# A minibinder against a HEAT repeat protein from Chromatiaceae

The target was a HEAT repeat domain-containing protein from Chromatiaceae, possibly a single domain of it: MVDNAADATLLIRTSCPHCASVAEAVLRLTKMGKLGRLELINLDLRPEPAQALGVRSVPWLKLGRFELVGARSFHELEDWAEHAAAGSGWPEYLLALLSEQQLTRVIALLREHPQHLSDLLDRMTNEQLEMGARIGISAVVEELAETPALRACVPQLIELTLSAYPQTRADACHFLGLAGDPTAAAAVRRLLQDESEDVREIAVETLAVLDGSDDLEESTGC

The starting design was a 63-residue minibinder: MKKRKKFDKKEQEKFYKELEEEVGEDDEELQAILEEVMKVVKGFPKETIRFLKFKFRELKKRR

The site combined a hydrophobic stretch, including target L103, I107, M131 and I135, with an acidic surface running from E142 through D171 to D198 and E205. Binder helix 2 lay along L103 and I135, helix 3 reached from E142 across the acidic surface to M131, and the loop between them passed over E142. All structures and binding effects here are model predictions, and experiments might show otherwise.

## The turn into helix 3

The first mutant was P45A, in the binder's connecting loop, where the proline only grazed target E142. It was predicted to be neutral and was not kept. Alanine made no lasting contact, although binder K42 gained a backbone hydrogen bond to target E143. The proline ring seemed dispensable.

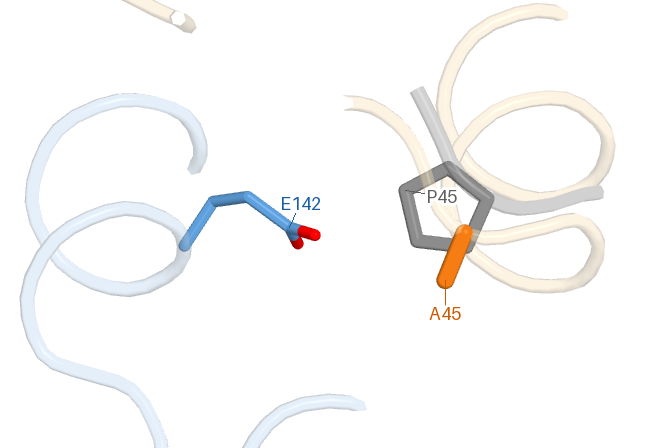
P45A near target E142, with the old side chain in gray, the new one in orange and target residues in blue. The close-ups each come from a single predicted structure, whose polar contacts are dashed; only those that persist from model to model count as bonds in the text.

P45W changed the same proline, together with R63E at the binder's C terminus, which had no stable contact. Predicted affinity decreased. The model could not place this mutant reliably. Tryptophan may have crowded the turn, or the charge reversal may have suited the acidic target poorly.

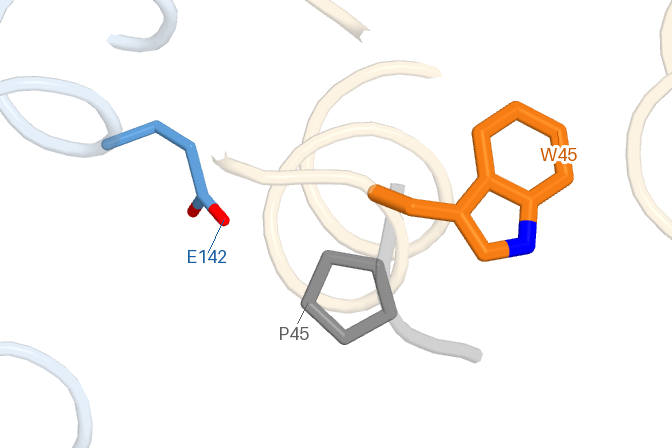
P45W beside target E142, overlaid on the earlier design's pose.

K46R replaced a lysine at the start of helix 3 that did not engage the target. Predicted affinity was essentially unchanged, and the starting design stayed. Arginine found no steady partner either, as one might expect of a conservative swap outside the contact surface.

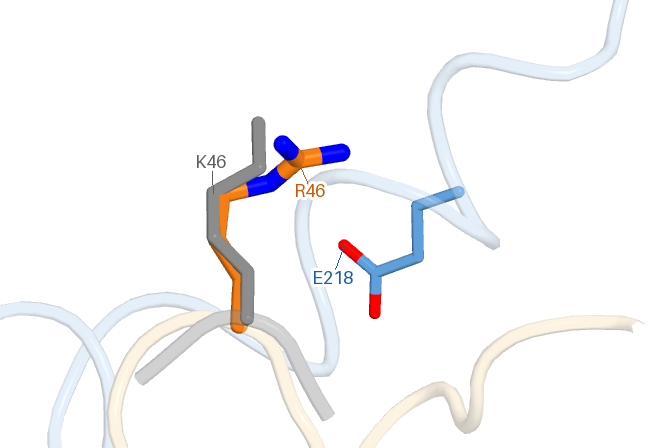
K46R, shown with target E218.

## Helix 3 along target D171 and R134

The next mutant combined K2R, L30M, T48N and K55M. Binder K2 had brushed target D215 and L216, L30 had no steady contact, T48 packed against and hydrogen-bonded to E142, and K55 lay against D171 in a salt bridge. This was a poorer predicted binder. Its pose was uncertain, and although T48N and K55M both altered polar contacts, neither could be singled out.

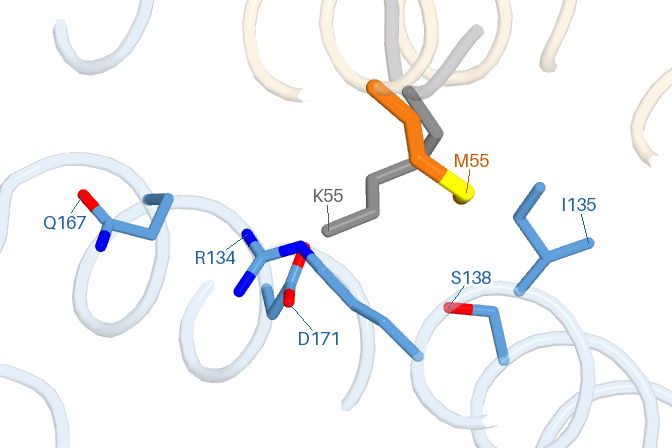
K55M among target R134, I135, S138, Q167 and D171.

K55L changed that salt-bridging lysine alone. It was predicted to be beneficial and became the best design so far. Leucine packed against target I135 and R134, while binder F51 lost its contact with F175. An exposed salt bridge often earns little once the cost of shedding water is paid, so nonpolar packing beside I135 was probably worth more. The result also suggested that losing the bridge did not by itself explain the previous mutant.

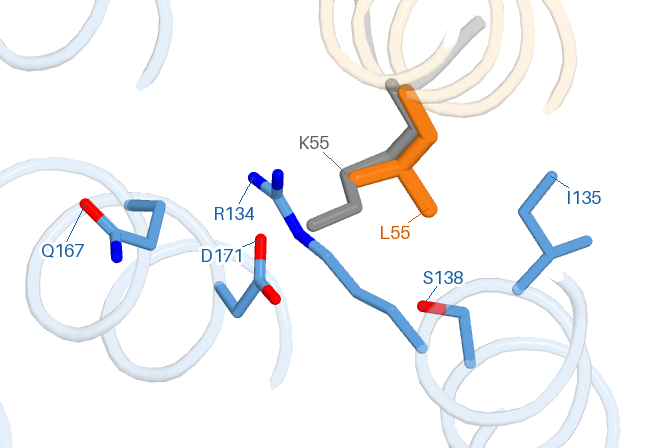
K55L with target R134, I135, S138, Q167 and D171.

On that background came F44V and F54Y. Binder F44, in the loop, had no stable contact, whereas F54 rested on target A170, D198 and I202. Predicted affinity increased, and both mutations were carried forward. Tyrosine preserved the ring's packing and added a hydrogen bond to target R134, while V44 took over from binder V41 in touching E142. A hydroxyl plausibly suited this partly charged surface, but either mutation could have supplied the gain.

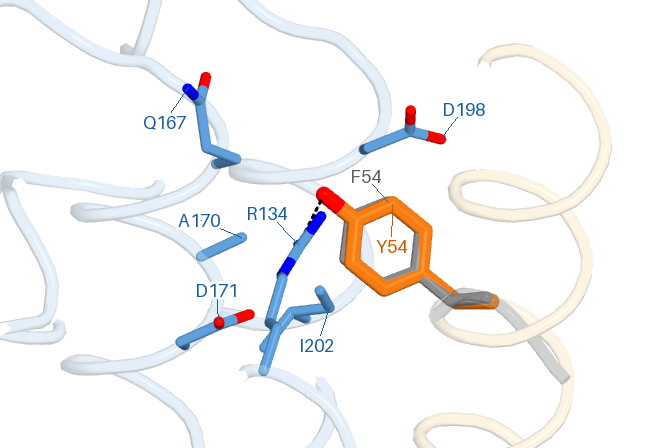
F54Y among target R134, Q167, A170, D171, D198 and I202.

## Around target E142 and E143

K5E and T48S changed a binder N-terminal lysine with no steady partner and the threonine that hydrogen-bonded to target E142. The pair was predicted to be strongly deleterious. No dependable pose emerged. Serine retains a hydroxyl but lacks threonine's methyl, while K5E put negative charge next to binder R4, another partner of E142; either might have mattered.

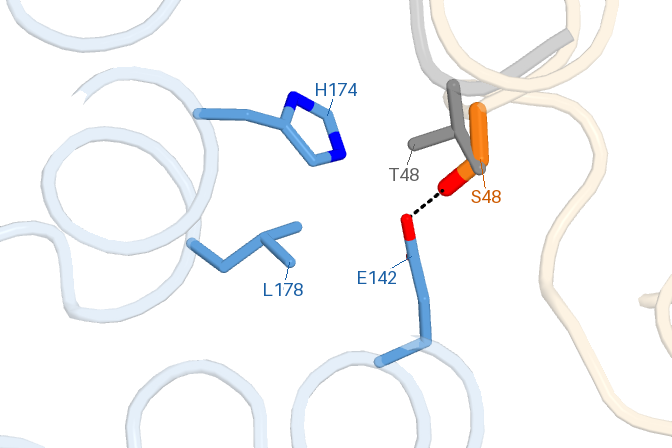
T48S with target E142, H174 and L178.

G43S added a side chain at a binder loop glycine that made no lasting target contact. Predicted affinity decreased sharply. The model could not settle on a binding mode, and lost side-chain contacts could not explain why. Glycine allows backbone angles that other residues resist, and this turn may have needed them to set the helices in place.

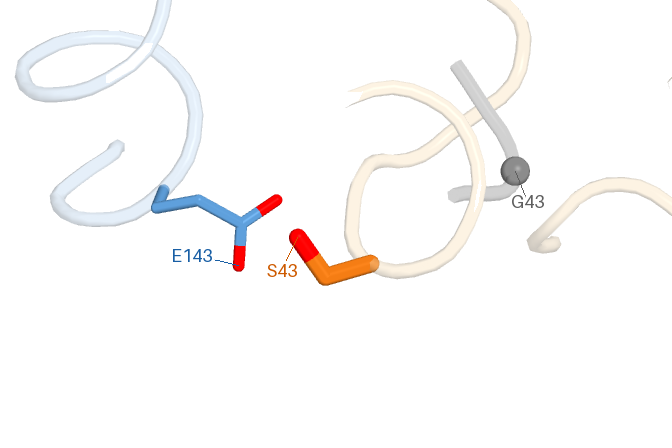
G43S near target E143, superposed on the earlier design's pose.

## The flanks of the site and its hydrophobic stretch

E36V and R50Y altered opposite flanks. Binder E36 lay against target Q101 and L103 and hydrogen-bonded to the L103 backbone, while R50 packed on E205 and formed a salt bridge with it. By the score, this mutant was far inferior. It could not be docked with confidence. Valine cannot make that side-chain hydrogen bond and tyrosine carries no positive charge, so either loss, or both, may have been responsible.

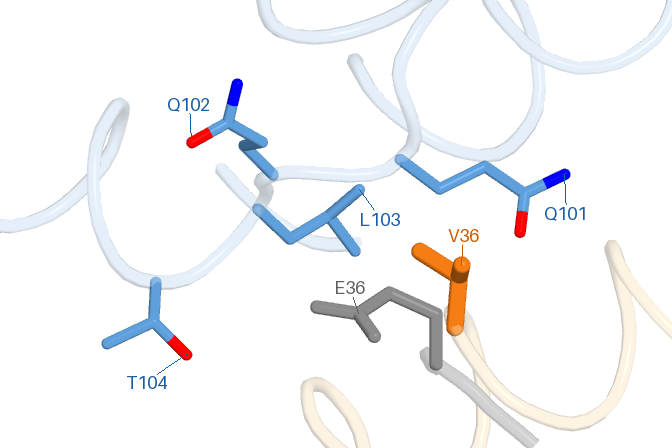
E36V with target Q101, Q102, L103 and T104, laid onto the earlier design's pose.

Another mutant carried K2N, R50E, L55V and L59M. Binder K2 had skimmed target D215, R50 paired with E205, L55 touched R134 and I135, and L59 sat on M131 and I135. The combination was predicted to be deleterious. V55 and M59 kept their predecessors' partners, M59 also reached R134, and N2 met L216. Binder V37 and V41 picked up target A139 and E142, respectively. However, E50 scarcely touched E205, and binder Y54 lost its hydrogen bond to R134. Replacing a salt bridge with like charges was a likely cost, though it was not tested alone.

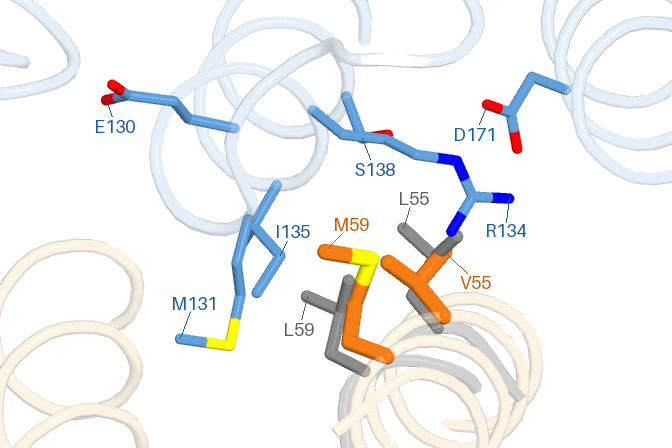
L55V and L59M beside target M131, R134, I135 and D171.

L30I and V40L were both in helix 2. In the best design so far, binder L30 touched target M131, and V40 nestled against L103, T104 and I107. The result was a poorer predicted binder. L40 kept the same partners, but I30 left M131, and binder I33 and V44 lost contact with G132 and E142, respectively. The longer leucine may have propped the helix away, or the branched isoleucine may have fitted less well.

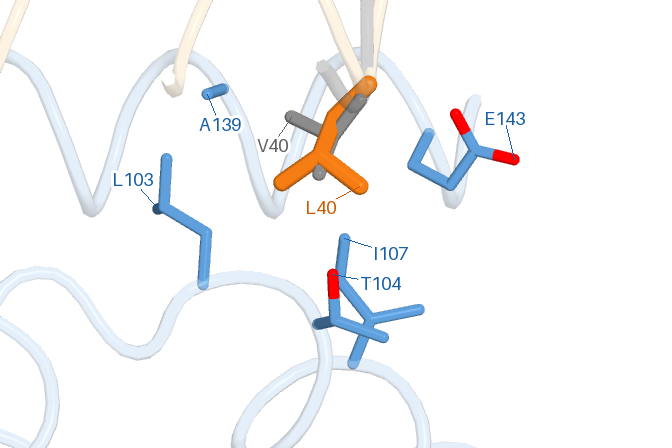
V40L against target L103, T104, I107, A139 and E143.

## The binder's ends and their target neighbors

K2V, R4Q, P45W and R62I came together. Binder R4 had formed a salt bridge with target E142, while K2, P45 and R62 only brushed D215, E142 and L129, respectively. Predicted affinity decreased steeply. No reliable complex was modelled. The mutant gave up the salt bridge and considerable positive charge, and it shared P45W with an earlier poorer predicted binder, leaving several possible causes.

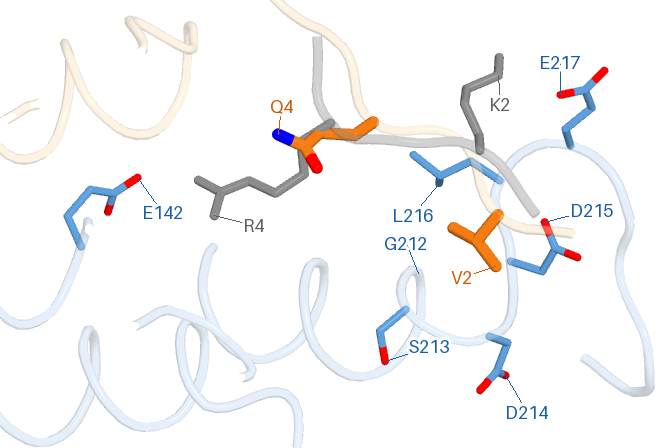
K2V and R4Q with target E142, D215 and L216, overlaid on the earlier design's pose.

The following mutant brought D26G, T48S, E58Q and R62K. Binder D26 was in a loop without steady contacts, T48 bonded to target E142, E58 sat close to the like-charged D198, and R62 grazed L129. It was superior by the score and became the best design so far. S48 kept the hydrogen bond, Q58 lightly touched R134 and D198, K62 brushed E127, and G26 remained uninvolved. Relieving repulsion at D198 and reducing negative charge overall were plausible reasons, though no mutation was isolated. Serine was evidently tolerated here, which shifted suspicion for the K5E/T48S result toward K5E.

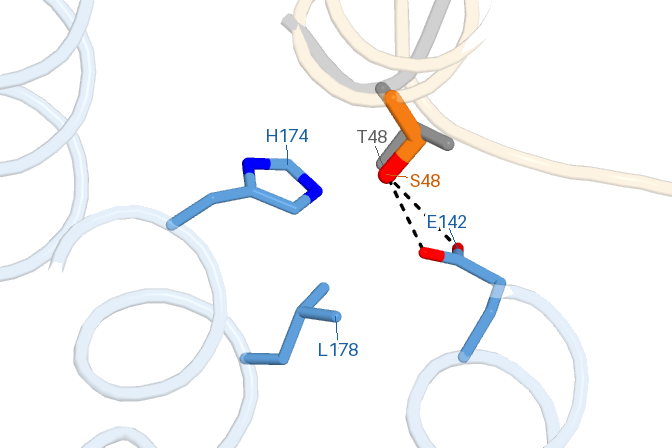
T48S alongside target E142, H174 and L178.

## Target Q101 to L103 and the M131 patch

E36D shortened the binder glutamate that lay on target Q101 and L103 and bonded to the L103 backbone. This was a better predicted binder, and the mutation was kept. Aspartate held those contacts and added a hydrogen bond to the Q102 backbone. The shorter side chain probably placed its carboxylate better for the backbone NH groups, where the target's loop entered a helix.

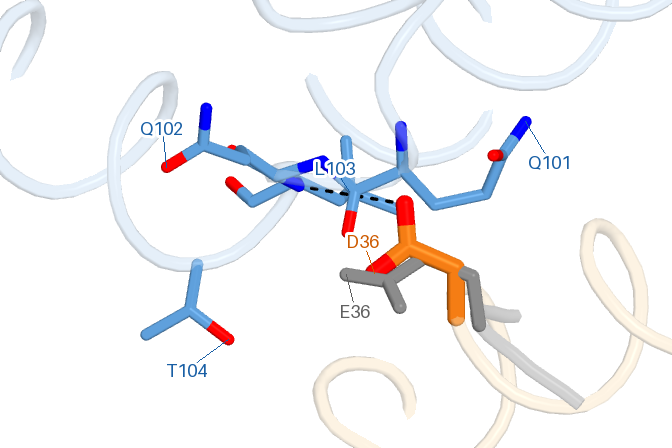
E36D with target Q101, Q102, L103 and T104.

L59E replaced the helix 3 leucine resting on target M131 and I135. It was predicted to be severely deleterious. The binding mode became uncertain, most likely because a carboxylate would have to shed water against nonpolar side chains that offered nothing in return. Methionine, by contrast, had maintained the packing here.

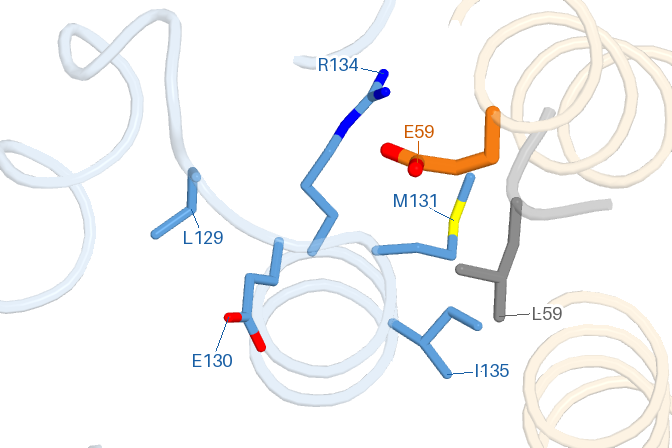
L59E beside target L129, E130, M131, R134 and I135.

## The interface as a whole

The best design overall carried D26G, E36D, F44V, T48S, F54Y, K55L, E58Q and R62K. It was a far better predicted binder than the start, with a confidently modelled interface.

Its sequence was: MKKRKKFDKKEQEKFYKELEEEVGEGDEELQAILEDVMKVVKGVPKESIRFLKYLFRQLKKKR

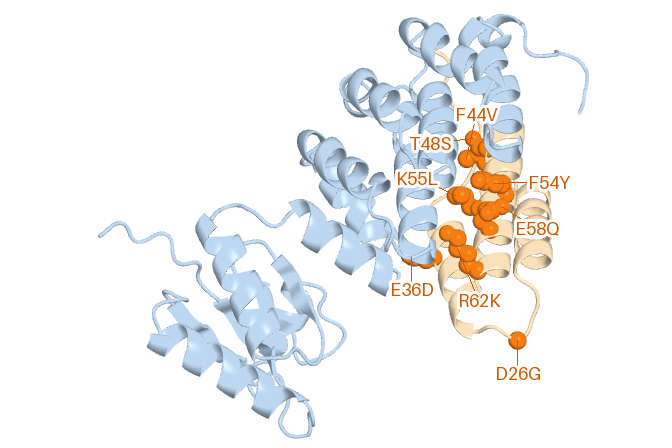
The final complex, with the target in pale blue, the binder in pale orange and side chains that differ from the start as orange spheres.

The predictions favored a nonpolar core with well-placed polar contacts around it. Binder I33, L55, F56 and L59 gathered on target I135, with leucine preferred over lysine at 55 and over glutamate at 59. A compact V40 fitted against L103, T104 and I107. Aromatic F51 and Y54 covered the surface around D171 and I202, with the tyrosine also bonding to R134.

Around that core, the clearest preferences were aspartate at binder position 36, for the target's Q102 and L103 backbone, and glycine at 43 in the turn. Evidence from combined mutations also favored arginines at 4 and 50 for target E142 and E205, a small hydroxyl side chain at 48 for E142, and an uncharged residue at 58 near D198. The predictions argued against charge on the M131/I135 patch and, less firmly, against tryptophan at 45, extra bulk at 40 and new acidic residues facing the target's own carboxylates.